Student: The target is a bacterial protein, "Polyketide cyclase / dehydrase and lipid transport".

Target sequence: MHLLVEKTVSIHRPVQAVFGYVSNMEQFGEWFPGVLSIESLGALAHGQPGKEYLETVAVPFRGRRQVTLQVREARAPGFFATEGRFLPLLPRMEISLHATAPQSCELTWRMYSRSQSLAVRCLVLPLARRVMQRRAGRGLAALKARMEGAAGT

Starting minibinder: QRFLSRRERERRRRRRRRAARRFADNPDFIAAIARAVRRLLRADRRRREEEREREEENEDAEERDEEADERDERRERDILGFVLFLLYELMN

A model of the two together, with the target as the first chain:
Amino acid sequence: MHLLVEKTVSIHRPVQAVFGYVSNMEQFGEWFPGVLSIESLGALAHGQPGKEYLETVAVPFRGRRQVTLQVREARAPGFFATEGRFLPLLPRMEISLHATAPQSCELTWRMYSRSQSLAVRCLVLPLARRVMQRRAGRGLAALKARMEGAAGT
Amino acid sequence: QRFLSRRERERRRRRRRRAARRFADNPDFIAAIARAVRRLLRADRRRREEEREREEENEDAEERDEEADERDERRERDILGFVLFLLYELMN
């Protein structure tokens, strides 16, 4: 796998509350930029390994593409991972959490490409790193603001 | 919950519309990028074909070549399209 982004943010909320929010991928577009819509597939609950979602993303010239996301790992409250069936990038997202105090945690967001293609590595990944670093920076700031501004943790 | 003001959201939308218009209204730039990417993808296809030829030793080589060509074409379209998408995002 090829690392695209790794960023850490401190969130002044309990780790369990942050995990519950970020492991619900239907809410991913509320904080991460570029998500047009995302819907559950099937009957599995959020935060369950094997749960799938259908994400719709915008592409140039007013097109749309759909991406199937699957939860690969979920170890509440410390780790959550999804993988997308989206050529050519084949993204994997990982969220690591640990409590720093009862009302505080650190969240590390990682994104990888699972592609084994030399052409993807040379042509796609340099651009993808830049785009995803910008999105992750904005996304984690929004996540922190949303979690810290929410009532009823 | 209000991590962006209404005015900031409006500015972001205006910027995106301008970027989309510049990208769409610059066909020479798009064509140049597409030509460069296609050239690199053709070189990569030749390398992968040489690898397959060294590994092939069976009677169905012609049928596998056609299937490989179709897969390479789909792969190349996906790569080019995504490169253009990423360039659009960076111009925004």
């Amino acid at each position: 796998m090829h690392l695209l982004v790794e960023k850490t943010v401190s969130i002044h909320r309990p780790v369990q509350a942050v995990f519950g929010y970020v492991s619900n991928m239907e809410q991913f577009g509320e904080w991460f930029p570029g998500v047009l819509s995302i819907e559950s597939l099937g009957a599995l609950a959020h935060g369950q390994p094997g749960k799938e979602y259908l994400e719709t993303v915008a592409v140039p010239f007013r097109g749309r593409r759909q991406v199937t996301l699957q939860v690969r790992e979920a170890r509440a409250p410390g780790f959550f991972a999804t993988e997308g069936r989206f050529l050519p990038l084949l993204p994997r997202m990982e969220i690591s959490l640990h409590a720093t105090a009862p009302q505080s945690c650190e969240l590390t967001w990682r994104m990888y490409s699972r592609s084994q293609s030399l052409a993807v590595r040379c042509l796609v990944l340099p651009l993808a790193r830049r785009v995803m670093q910008r999105r992750a920076g904005r996304g984690l700031a929004a996540l922190k603001a949303r979690m810290e501004g929410a009532a009823g943790t | 919950q209000r991590f962006l003001s209404r005015r900031e959201r409006e500015r972001r939308r205006r910027r995106r519309r301008r970027a989309a218009r510049r990208f769409a209204d610059n066909p020479d730039f798009i064509a140049a990028i597409a030509r460069a990417v296609r050239r690199l993808l053709r070189a990569d296809r030749r390398r992968r074909e040489e690898e397959r030829e060294r590994e092939e030793e069976n009677e169905d080589a012609e049928e596998r070549d056609e299937e490989a060509d179709e897969r390479d074409e789909r792969r190349e379209r996906d790569i080019l399209g995504f490169v253009l998408f990423l360039l659009y995002e960076l111009m925004n």

All structures and binding effects here are computed from modelled interfaces, not measured.

What do the binder replacements R75L, F82M and L84R do?

Tutor: They are expected to enhance affinity, and this design becomes the incumbent, the best so far. On binder helix 3, R84 reaches target F61, where leucine had no steady contact. M82 keeps target F86 and P88 but loses L89 and V124, while L75 gives up a hydrogen bond to target S117. Binder R21 also meets F61, so arginine against that aromatic ring may help, though no replacement is isolated.

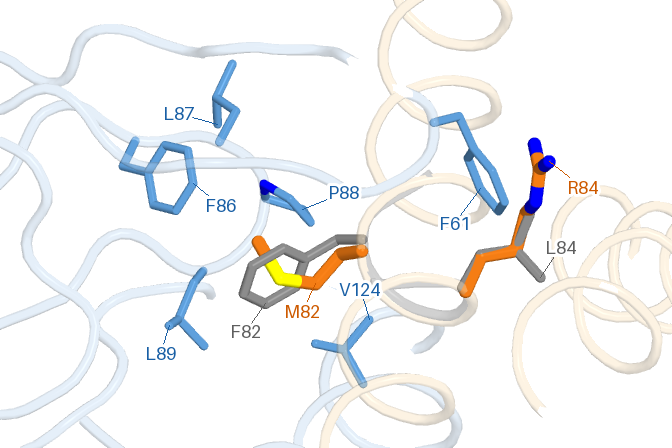
F82M and L84R near target F61, F86 and P88, with old side chains gray, new ones orange and target residues blue. Dashes in these pictures mark polar contacts in a single prediction; some don't hold up in repeat predictions, and the text doesn't count them.

Student: What about I79V with V83I?

Tutor: Predicted binding is about the same, so the incumbent stays. Binder position 79 trades target V120 for V124, while position 83 keeps target L123 but loses L127.

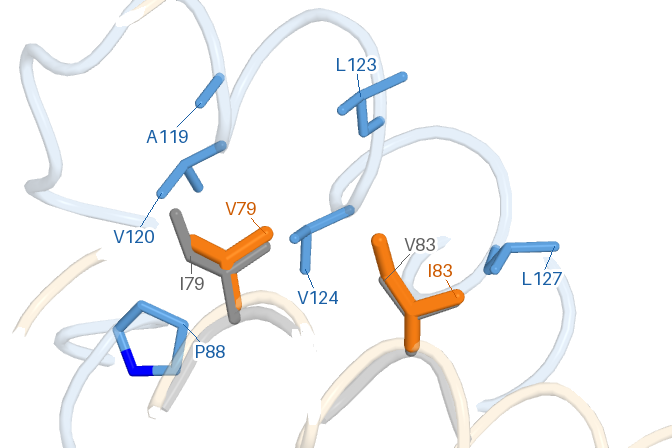
I79V and V83I beside target V120, L123, V124 and L127.

Student: And Y88F?

Tutor: The calculation has no real preference, and tyrosine stays. Removing its hydroxyl loses steady contact with target P60, which suggests that this contact contributes little here.

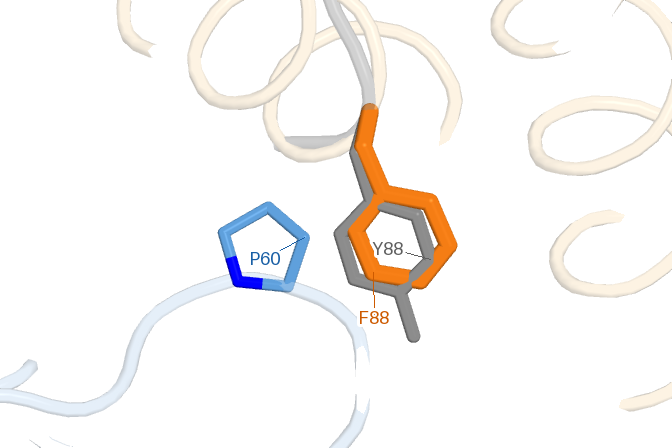
Y88F beside target P60.

Student: How do L40V, A43I and Y88E fare?

Tutor: They are predicted to bind worse. On binder helix 2, the shorter V40 no longer reaches target L123, and position 43 still only grazes target L118. Binder E88 retains little of tyrosine's contact with target P60. Thinner hydrophobic packing is a plausible cause.

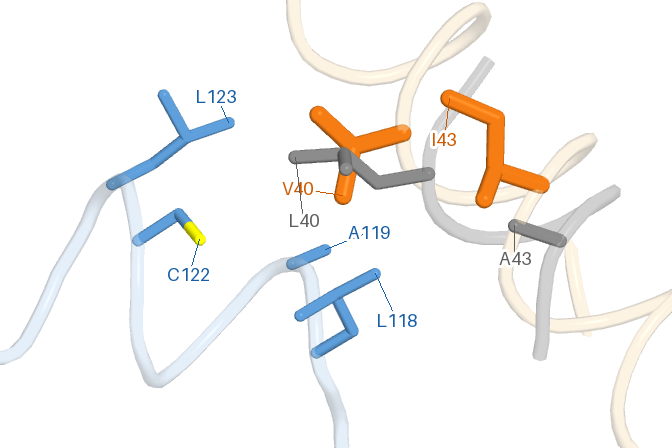
L40V and A43I near target L118, A119 and L123.

Student: What happens with R21W, L40F and D44W?

Tutor: The calculation disfavors them. Binder F40 adds target C122, but neither tryptophan finds a steady partner. Position 21 loses target F61, and position 44 loses its hydrogen bonds to target S117 and the L118 backbone. Bulk seems a poor substitute for those polar contacts.

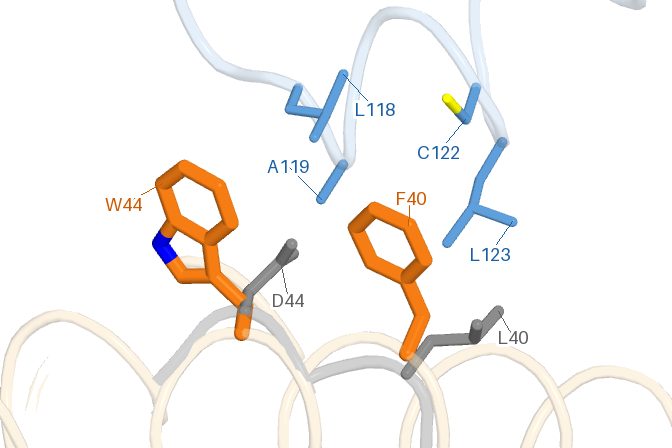
L40F and D44W near target L118, C122 and L123, with the old binder laid onto the new pose.

Student: And D25G, R84K and E89D?

Tutor: These are expected to reduce affinity. Binder D89 preserves the salt bridge to target R135, but K84, G25 and the unchanged R21 all lack steady contact with target F61. Lysine has no flat guanidinium group to lay against a ring, and glycine may loosen helix 1; either could contribute.

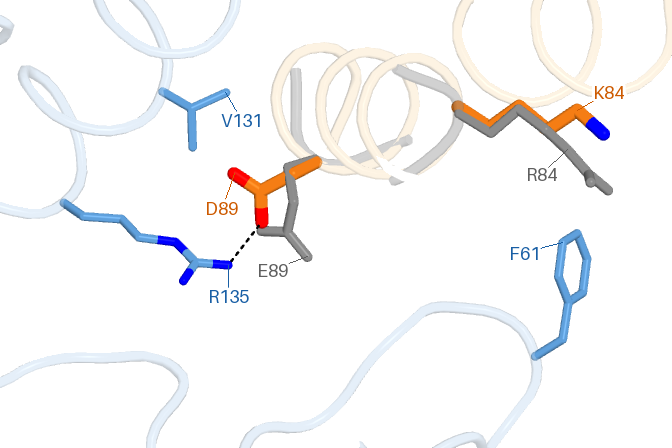
E89D and R84K with target F61, V131 and R135.

Student: What does L90M do?

Tutor: Expected affinity hardly moves, so leucine stays. Methionine still lies against target L127 and R130 and loses V131, apparently at little cost.

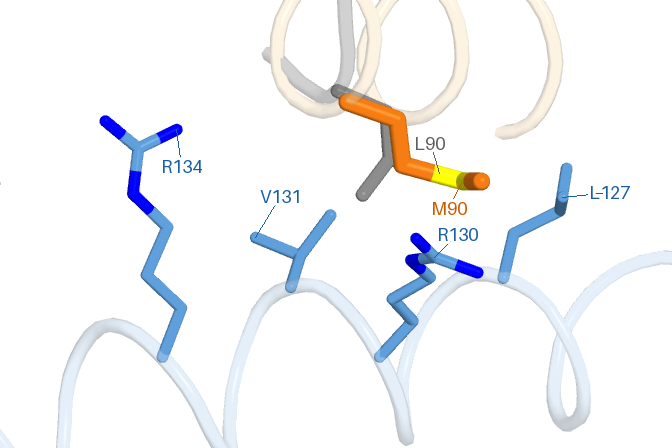
L90M among target L127, R130, V131 and R134.

Student: What about I79V alone?

Tutor: It is predicted to bind better and becomes the incumbent. The smaller valine keeps target P88 and shifts from V120 to V124. Binder L40, R47 and M82 gain target C122, L118 and V124, respectively, suggesting a closer fit. The comparison also implies that V83I cancels this benefit in the earlier pair.

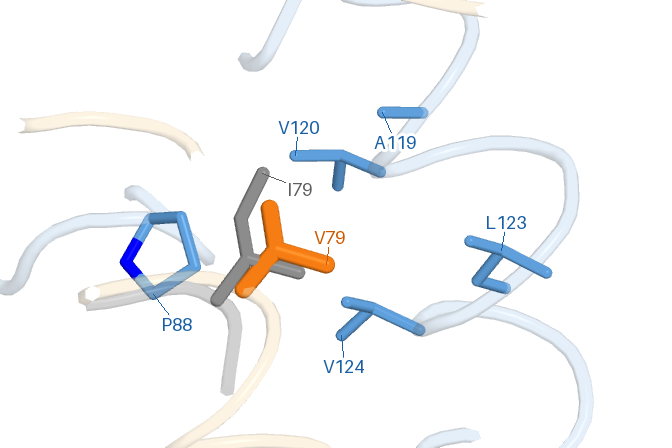
I79V near target P88, V120 and V124.

Student: How about L41A and F85D?

Tutor: The calculation favors them, and both carry forward. Binder L41 only brushed target A119, so alanine sacrifices little contact. Where binder F85 rested on target P60, aspartate lies along V59, P60 and F61, hydrogen-bonds to the F61 backbone and forms a salt bridge with R62. A carboxylate plausibly suits this loop's backbone and positive charge, though the pair shares the credit.

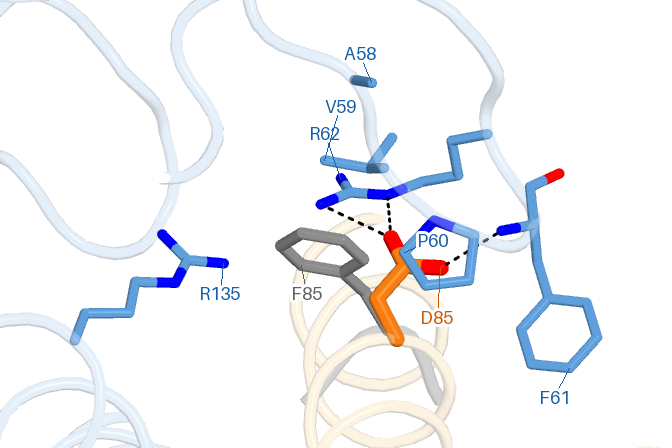
F85D beside target V59, P60, F61 and R62.

Student: And N58L with G81N?

Tutor: That design is predicted to bind far worse. Binder loop position 58 has no steady target contact either way. Binder N81 now presses against target R62, while D85 loses target V59 and its hydrogen bond to F61. A side chain at 81 may crowd this region.

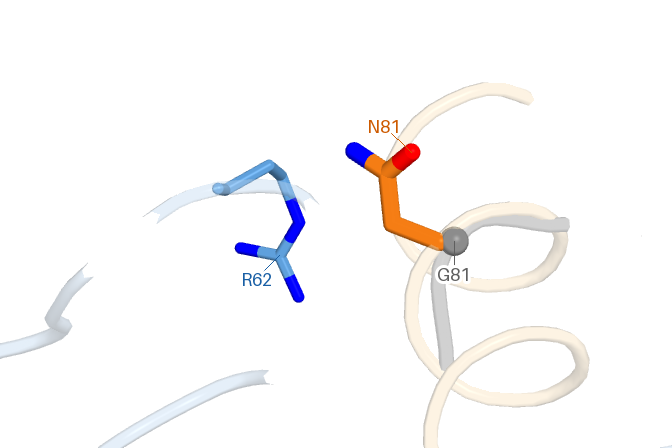
G81N beside target R62.

Student: What does V37P do?

Tutor: It is expected to reduce affinity sharply. Proline contacts target L123, which valine only skimmed, but binder R21 and A24 lose target F61, and D85 loses target V59. Proline cannot donate a backbone hydrogen bond, so it probably distorts helix 2, with effects spreading across the interface.

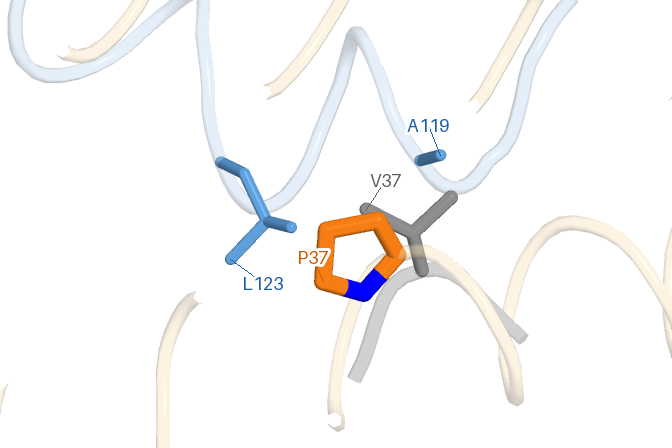
V37P near target A119 and L123.

Student: What about A24E, D44N and D78N?

Tutor: They are strongly disfavored by the calculation. Binder N78 keeps target P88 and adds L87, but E24 loses target F61, and N44 loses the hydrogen bond to the target L118 backbone. Since tryptophan also loses that bond, aspartate may particularly suit the start of this target helix, where backbone amides attract negative charge.

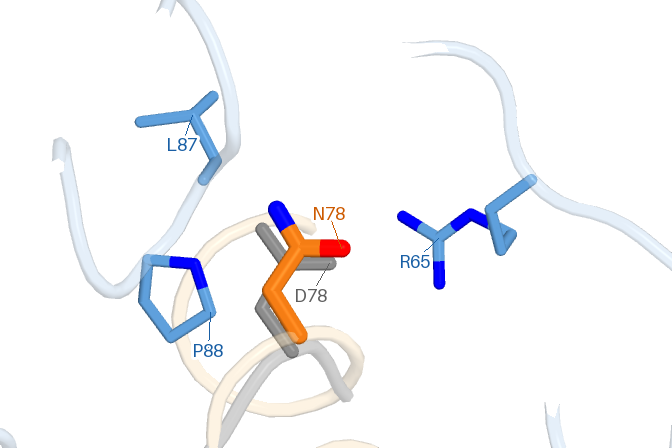
D78N with target R65, L87 and P88.

Student: And V37I, L75M and L86G?

Tutor: Much worse binding is predicted. Binder I37 and M75 make fuller contact with target L123 and S117, respectively. However, binder L86 covered target L127, A128 and V131, whereas glycine scarcely reaches V131. Emptying that hydrophobic patch and loosening helix 3 is the likeliest explanation.

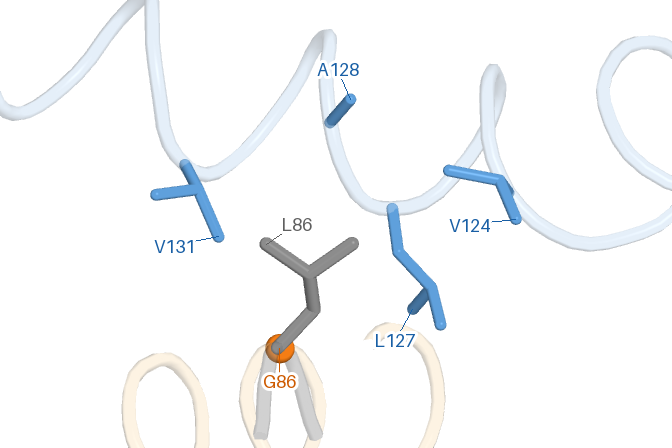
L86G facing target L127, A128 and V131.

Student: How do A43L, D60G and E73R fare?

Tutor: They are expected to enhance affinity and join the incumbent. Binder position 43 still only grazes target L118, while positions 60, in a loop, and 73, in helix 3, have no steady target contact before or after. The contacts do not explain this gain.

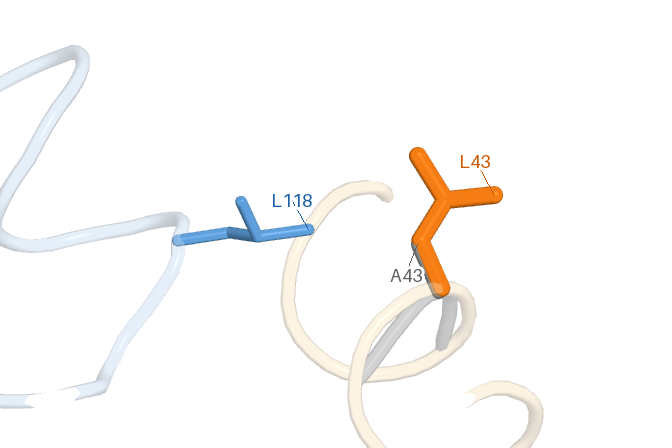
A43L beside target L118.

Student: What about L87M in the binder?

Tutor: Predicted affinity is essentially unchanged, so leucine remains. Both hydrophobic side chains rest on target L127 and seem to serve equally well.

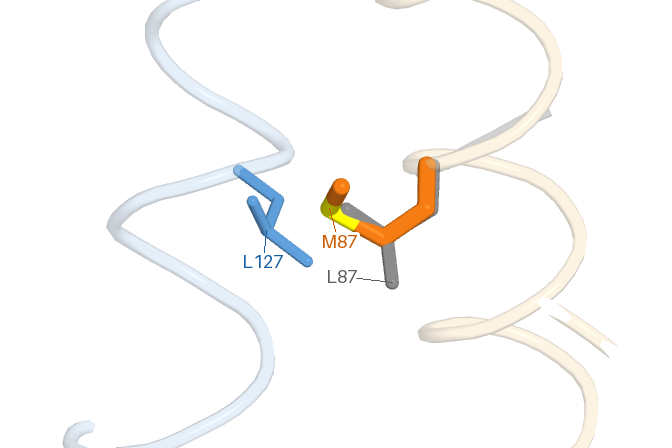
L87M beside target L127.

Student: And L40I, V79D and Y88I?

Tutor: The calculation heavily disfavors them and yields no reliable placement of the binder, so the new contacts are unknown. In the incumbent, L40 lies against target L118, A119, C122 and L123, and Y88 against target P60 and F61. Binder V79 sits among target P88, L123 and V124, where burying a charge is probably costly.

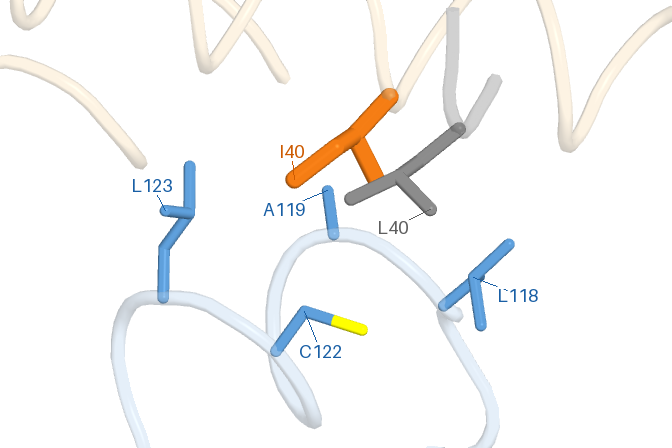
L40I with target L118, A119, C122 and L123.

Student: Which design is best overall?

Tutor: The incumbent carrying L41A, A43L, D60G, E73R, L84R, R75L, I79V, F82M and F85D. It is predicted to bind far better than the start, with a confidently modelled interface.

Final sequence: QRFLSRRERERRRRRRRRAARRFADNPDFIAAIARAVRRLARLDRRRREEEREREEENEGAEERDEEADERDRRLERDVLGMVRDLLYELMN

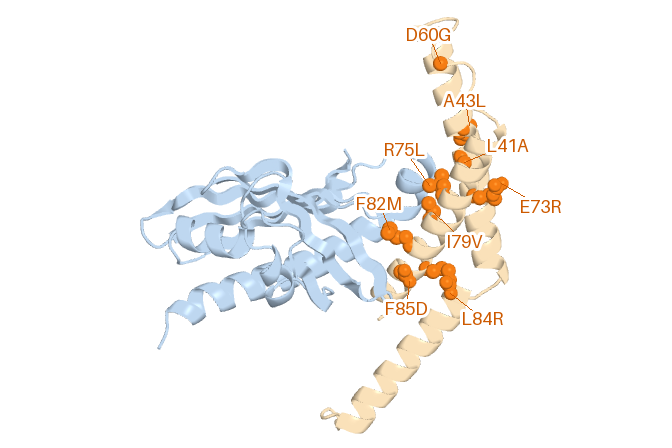
The whole final complex, with the target pale blue, the binder pale orange and side chains that differ from the start as orange spheres.

Student: So what does this target want from a binder?

Tutor: The predictions favor a hydrophobic face against the target's helical stretch from L118 to V131 and its P88 loop. Binder L40, V79, M82, V83, L86, L87 and L90 supply it, with valine preferred at 79 and apparently at 83, and methionine tolerated at 87 and 90.

Around that face, favored designs place R21, A24 and R84 against target F61, D44 at the target L118 backbone, and an acid at 89 opposite target R135. They also put D85 against target V59 and P60, although its hydrogen bond and salt bridge do not persist in the final model.

The calculation disfavors proline at binder position 37. With less certainty, because these replacements come in groups, it also argues against charge at 79, glycine at 86, added bulk at 81, and giving up D44 or the contacts with target F61.